How does a binder grip a surface where greasy and charged side chains sit side by side? The target, a DUF3618 domain-containing protein, offers mostly helical surface at this site, with leucine and isoleucine set among many acidic and basic residues, plus a short polar loop. A binder has to cover the greasy patches without stranding charges or crowding the fit. Every structure and every outcome described here is a computer prediction, and nothing has been measured in a laboratory.

Target sequence: MGDSKLNKKGLADLEKNIRQELKKAEAEANKAAGRETTPEAKARVFARVLRSHGVEDVNEAELRRKFSG

The starting binder is a nanobody, whose three variable loops (CDR1, CDR2 and CDR3) and part of its framework face the target.

Starting nanobody sequence: QVQLVESGGGLVQAGGSLRLSCAASRRTLDTNTAAWFRQAPGKEREFVAKISGSGGSTTYGDSVKGRFTISRDKGKNTVYLQMDSLKPEDTAVYYCAAMIAYYPGLTSVPRLYWGQGTQVTVSS

In the starting model, CDR3 supplies most of the contacts. The binder's Tyr103 reaches the target's Glu26, Phe46, Leu50 and Val58, while Ala35 and Phe37 cover the target's Leu14. This design is the first reference, and each round changes the reference of the moment.

What happens when two CDR3 residues become long and positively charged, as I100K + S108R? Ile100 packs against the target's Glu56, and Ser108 against the target's Leu22. The pair ranks worse, so the reference stays. Neither Lys100 nor Arg108 settles into a reliable position. An acidic neighbor might seem to welcome Lys100, but any such attraction does not rescue the pair, and the round cannot say which substitution does the harm.

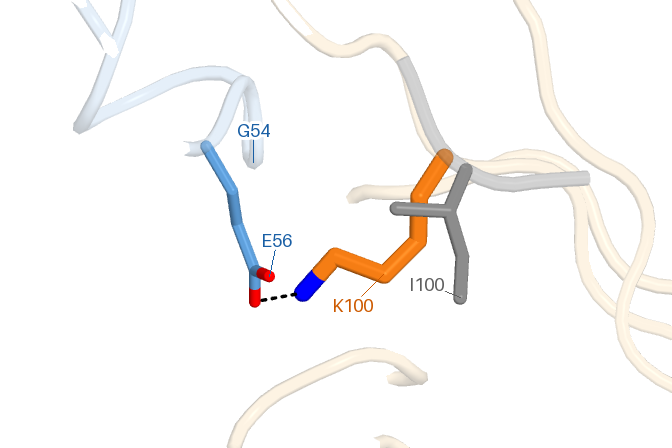
Close-up of I100K with the target's Gly54 and Glu56; the old side chain is gray, the new one orange and the target's residues blue. Each close-up shows one of several predicted models, with close polar atoms joined by dashes; a bond that most other predictions lack is treated as absent in the text.

Does CDR3 need the hydroxyl of Tyr102 and the exact shape of Leu106? Y102F + L106M tests both. Tyr102 lies against the target's Glu56 and Asp57; Leu106 covers Glu62, Leu63 and Lys66. Predicted affinity is essentially level, and the reference is kept. Phe102 holds the same two neighbors, which suggests that the ring, not the hydroxyl, makes that contact. Met106 has no steady contact, and the binder's Lys50 loses its packing on Asn17.

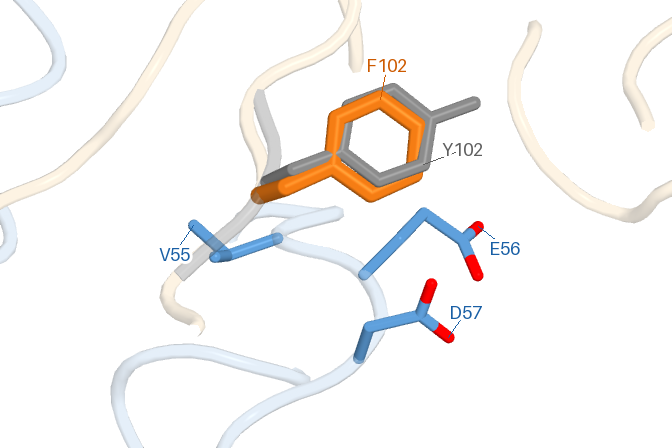
Close-up of Y102F with the target's Val55, Glu56 and Asp57.

Can a small aliphatic side chain stand in for Tyr103, at the heart of CDR3? Besides its packing on Glu26, Phe46, Leu50 and Val58, this residue pairs backbone to backbone with the target's Glu56 and Asn59. Y103V is predicted to bind more weakly and is not carried forward. Val103 finds no dependable placement, probably because it is too small, and lacks the aromatic ring, to fill the space that tyrosine covers.

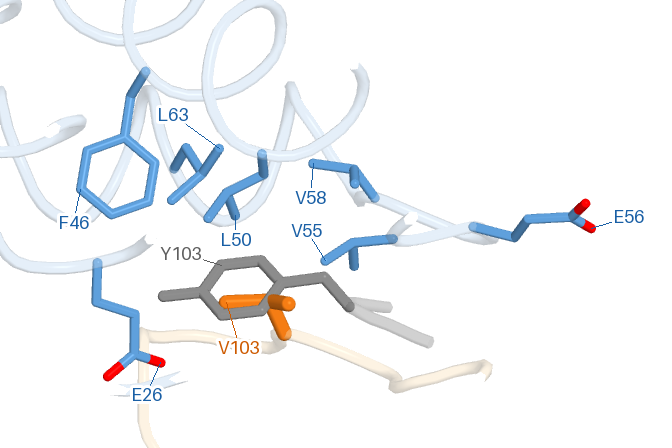
Close-up of Y103V with the target's Glu26, Phe46, Leu50, Val55, Glu56, Val58 and Leu63.

What if a positive charge leaves CDR1 and another enters CDR3, as R26A + A101R? Arg26 only grazes the target's Glu56. Ala101 packs on Leu22 and Val55 and shares a backbone pairing with Glu56. The double substitution is inferior by the score, and the reference is unchanged. Neither new side chain is placed with confidence. Losing a charge near acidic Glu56 or adding bulk at 101 could each contribute, but the two effects cannot be separated here.

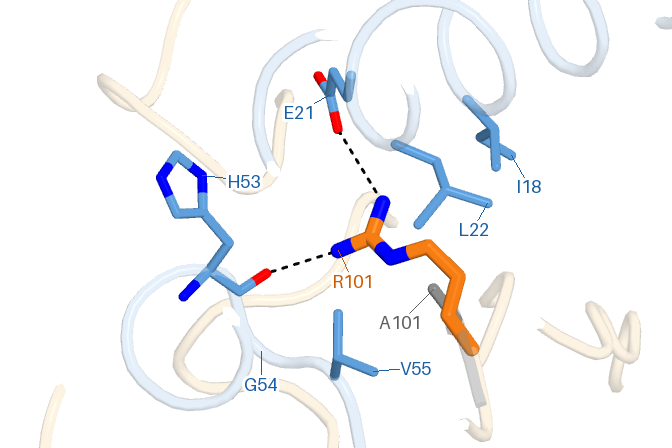
Close-up of A101R with the target's Ile18, Glu21, Leu22, His53, Gly54 and Val55.

Would a large aromatic residue do more than Leu106 against Glu62, Leu63 and Lys66? L106W is predicted to leave binding about where it was, so leucine remains. Trp106 keeps Leu63 and Lys66, gives up Glu62 and reaches the target's Phe46 and Phe67. Elsewhere, the binder's Thr33 gains Leu14 and the backbone of Gly53 gains a hydrogen bond to Glu21, while Ala101 loses Val55. The extra greasy contact seems to be offset by other costs.

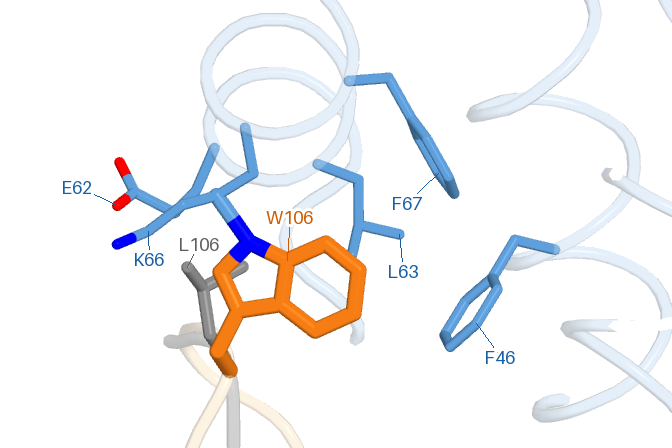
Close-up of L106W with the target's Phe46, Glu62, Leu63, Lys66 and Phe67.

What does CDR3 gain or lose if position 108 has no side chain at all? Ser108 packs on the target's Leu22, and S108G removes that small polar group. The substitution is predicted to boost binding by a large margin, and Gly108 enters the reference. Yet glycine merely brushes Leu22 and Glu26, so added contacts do not explain the gain. Glycine's small size and flexibility may let the loop settle more easily.

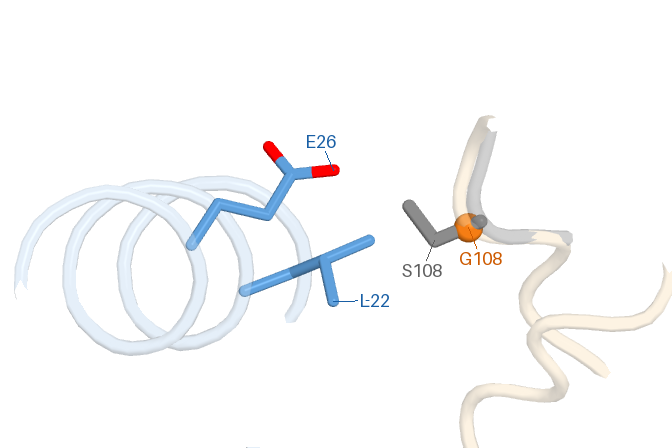
Close-up of S108G with the target's Leu22 and Glu26.

Ala35, in CDR1, packs on the target's Leu14. Does a larger greasy side chain, A35L, improve on it? It ranks worse, and alanine stays. Leu35 still meets Leu14, but the binder's Thr33 loses its hydrogen bond to Asn17, and Phe37 trades Gly10 and Leu11 for Leu6. Thr28 gains Glu56 and Glu46 gains Ser4. The added bulk probably disturbs neighbors that were already well placed.

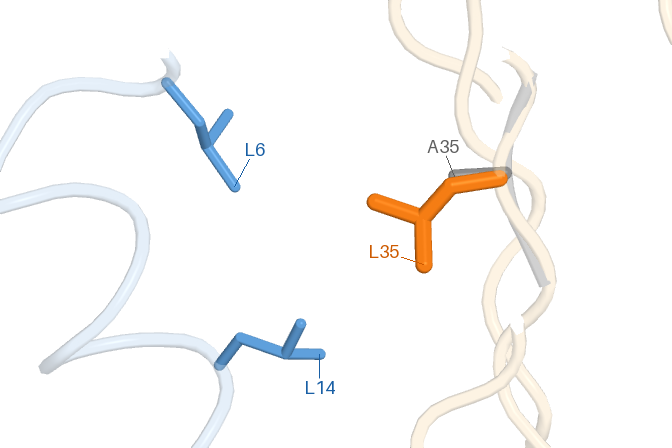
Close-up of A35L with the target's Leu6 and Leu14, the old binder laid onto the new pose.

Pro110, late in CDR3, touches only the target's Arg19. What does a tyrosine do there? P110Y is superior by the score and joins Gly108 in the reference. Tyr110 packs on Glu15, Ile18 and Arg19 and forms a hydrogen bond to Glu15. A side chain both aromatic and polar plausibly suits this mix of greasy and charged neighbors. The gain comes despite lost contacts from the binder's Glu44 to Lys5, Arg45 to Asn7 and Tyr103 to Val55.

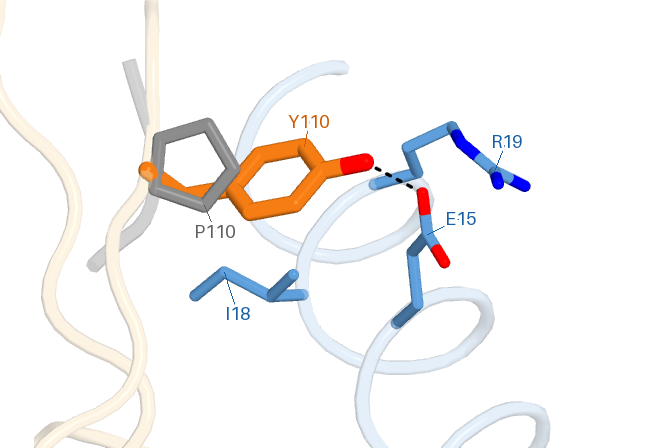
Close-up of P110Y with the target's Glu15, Ile18 and Arg19.

Are methionine and leucine interchangeable at position 99 of CDR3? Met99 packs on the target's Leu14, Glu15 and Ile18. With M99L, predicted affinity falls, and methionine is retained. Leu99 touches the same three residues, so its own contacts do not account for the drop. Nearby, Ala101 loses Ile18 and Trp114 loses Leu11, while Arg45 gains Leu6 and a backbone pairing with Asn7. Leucine's different shape may fit less well.

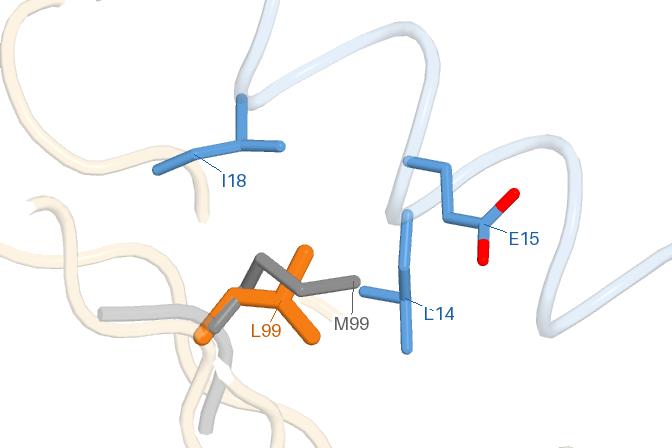
Close-up of M99L with the target's Leu14, Glu15 and Ile18.

Gly108 now grazes Leu22 and Glu26. How does the site take an acidic side chain there, G108D? It is predicted to diminish binding severely, and glycine stays. Asp108 does pack on Leu22, but its negative charge sits close to that of the target's Glu26, a likely source of repulsion. The binder's Leu106 also loses Glu62.

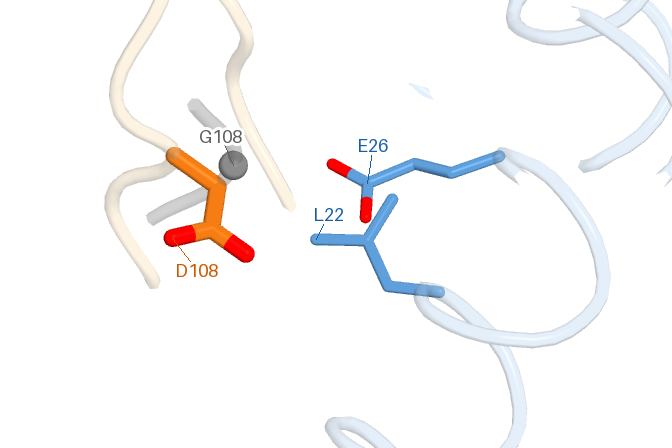
Close-up of G108D with the target's Leu22 and Glu26.

Y102F has been seen only alongside another substitution. What does it do alone, with Tyr102 resting on Glu56 and Asp57? By the score it is on a par with the reference, which keeps its tyrosine. Phe102 preserves both contacts, again consistent with a hydroxyl that matters little.

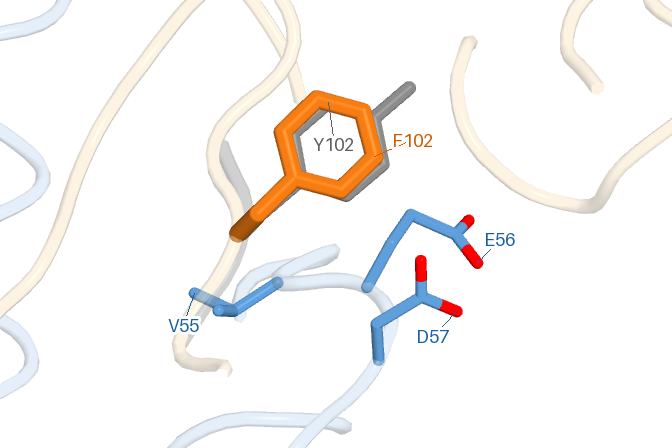
Close-up of Y102F with the target's Val55, Glu56 and Asp57.

The backbone of Pro104, in CDR3, makes a hydrogen bond to the target's Asn59. Is proline itself needed, or will P104T do? The threonine version is predicted to bind more weakly, and the reference stands. Thr104 keeps the hydrogen bond and even adds packing on Asp57, while Tyr110 loses Arg19. Because the local contacts survive, the loss of proline's stiffness is a plausible, unproven reason.

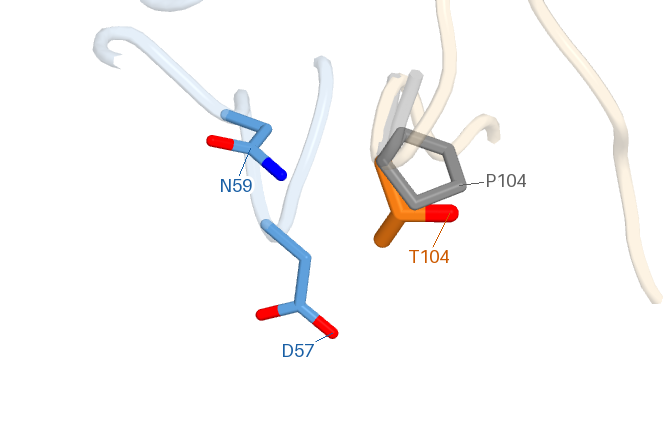
Close-up of P104T with the target's Asp57 and Asn59.

How much of Leu106 is really needed against Glu62, Leu63 and Lys66? L106A cuts it down to a stub. The result is close to a tie, and leucine is kept. Ala106 touches only Lys66, but the binder's Tyr103 picks up Leu22, Val55 and Leu63, which may make up for the loss.

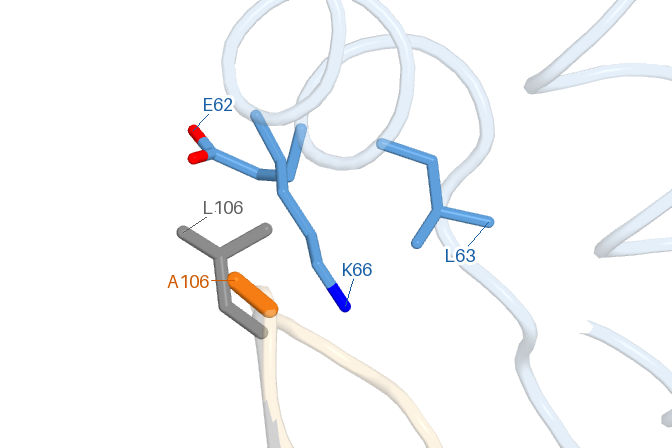
Close-up of L106A with the target's Glu62, Leu63 and Lys66.

What if Y102F is joined by a change in CDR1, as T28V + Y102F? Thr28 packs on Glu56, which Tyr102 also touches along with Asp57. The pair is predicted to bind more tightly, and both substitutions enter the reference. All the listed contacts of the two residues stay the same, so they do not explain the gain. Since Y102F alone makes little difference, Val28 may be responsible, perhaps because it buries no hydroxyl, but it is never tested by itself.

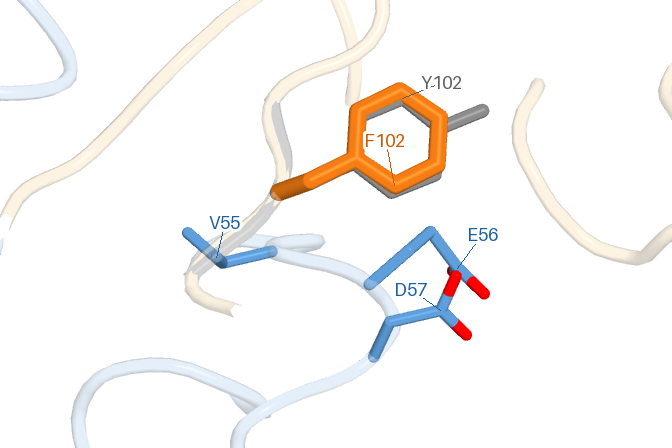
Close-up of Y102F with the target's Val55, Glu56 and Asp57.

Can residues at the rim matter? T31N + L112V changes two of them: Thr31, in CDR1, skims the target's Ser52, His53 and Gly54, and Leu112, in CDR3, skims Leu11 and Leu14. The pair ranks worse and is dropped. Asn31 skims the same residues, but Val112 reaches only Leu11. Phe37 and Trp114 both lose Leu11, and Tyr110 loses its hydrogen bond to Glu15, while Arg45 gains a backbone pairing with Asn7 and Ile100 gains Glu56. The smaller Val112 might loosen the greasy packing, though Asn31 cannot be cleared.

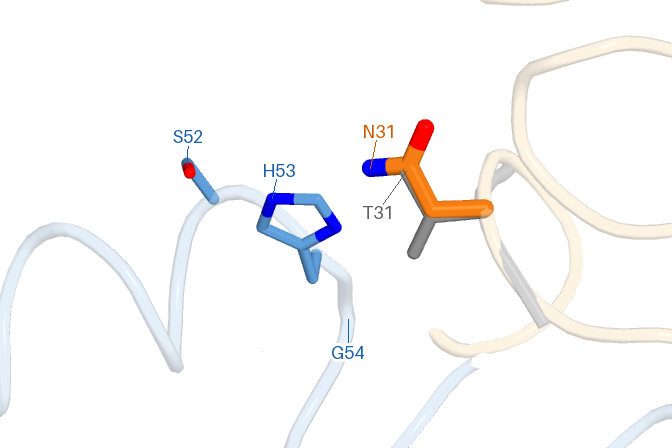
Close-up of T31N with the target's Ser52, His53 and Gly54.

M99L returns with a partner, M99L + A101K. Met99 packs on Leu14, Glu15 and Ile18; Ala101 packs on Ile18, Leu22 and Val55 and pairs by backbone with Glu56. What does the combination do? Predicted affinity hardly moves, and the reference holds. Leu99 and Lys101 keep all those contacts, and Lys101 adds a salt bridge to the target's Glu21 and a hydrogen bond to the backbone of His53. Against that, Thr33 loses its hydrogen bond to Asn17, Phe37 loses Leu11, and Tyr110 swaps Arg19 for Leu22. Arg45 regains its pairing with Asn7, and Ile100 gains Glu56. The new opposite-charge contact may be balanced by these losses.

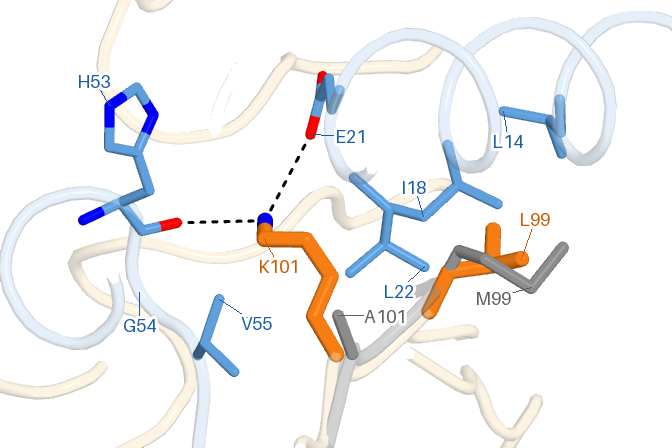
Close-up of A101K and M99L with the target's Leu14, Ile18, Glu21, Leu22, His53, Gly54 and Val55.

And M99L alone, in this same reference, where Met99 touches Leu14, Glu15 and Ile18? It is inferior by the score, as it was before, and methionine stays. Leu99 loses Glu15, and Tyr110 loses its hydrogen bond to the same residue. Leucine's shape again seems the poorer match. Set beside the previous round, this hints that Lys101 offsets some of the cost.

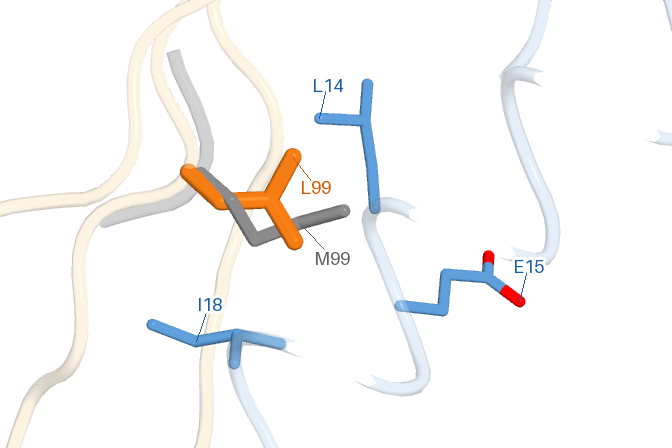
Close-up of M99L with the target's Leu14, Glu15 and Ile18.

Which design ends as the best? It is the reference carrying T28V, Y102F, S108G and P110Y, and it ranks far better than the starting nanobody.

Final nanobody sequence: QVQLVESGGGLVQAGGSLRLSCAASRRVLDTNTAAWFRQAPGKEREFVAKISGSGGSTTYGDSVKGRFTISRDKGKNTVYLQMDSLKPEDTAVYYCAAMIAFYPGLTGVYRLYWGQGTQVTVSS

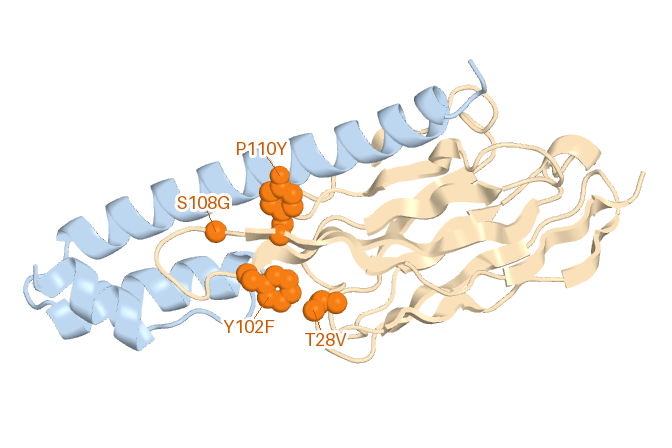
The whole final complex, with the target pale blue, the binder pale orange and the side chains that differ from the start shown as orange spheres.

What, then, does this target want from a binder? The predictions favor a large aromatic residue at 103, where tyrosine fills a greasy pocket edged by Glu26 and valine fails. They favor tyrosine at 110, beside Glu15, Ile18 and Arg19, and methionine at 99. Position 108 does best with glycine: aspartate is much worse, and arginine fares poorly in a pair. Position 35 should stay small, and 104 should stay proline. At 102, either aromatic serves. Position 106 tolerates leucine, tryptophan or alanine, so it is a weak lever. Valine at 28 is promising but unproven alone, and lysine at 101 may be useful near Glu21, though it too is seen only in company. Above all, avoid placing negative charge near Glu26, and avoid adding bulk where the fit is already close.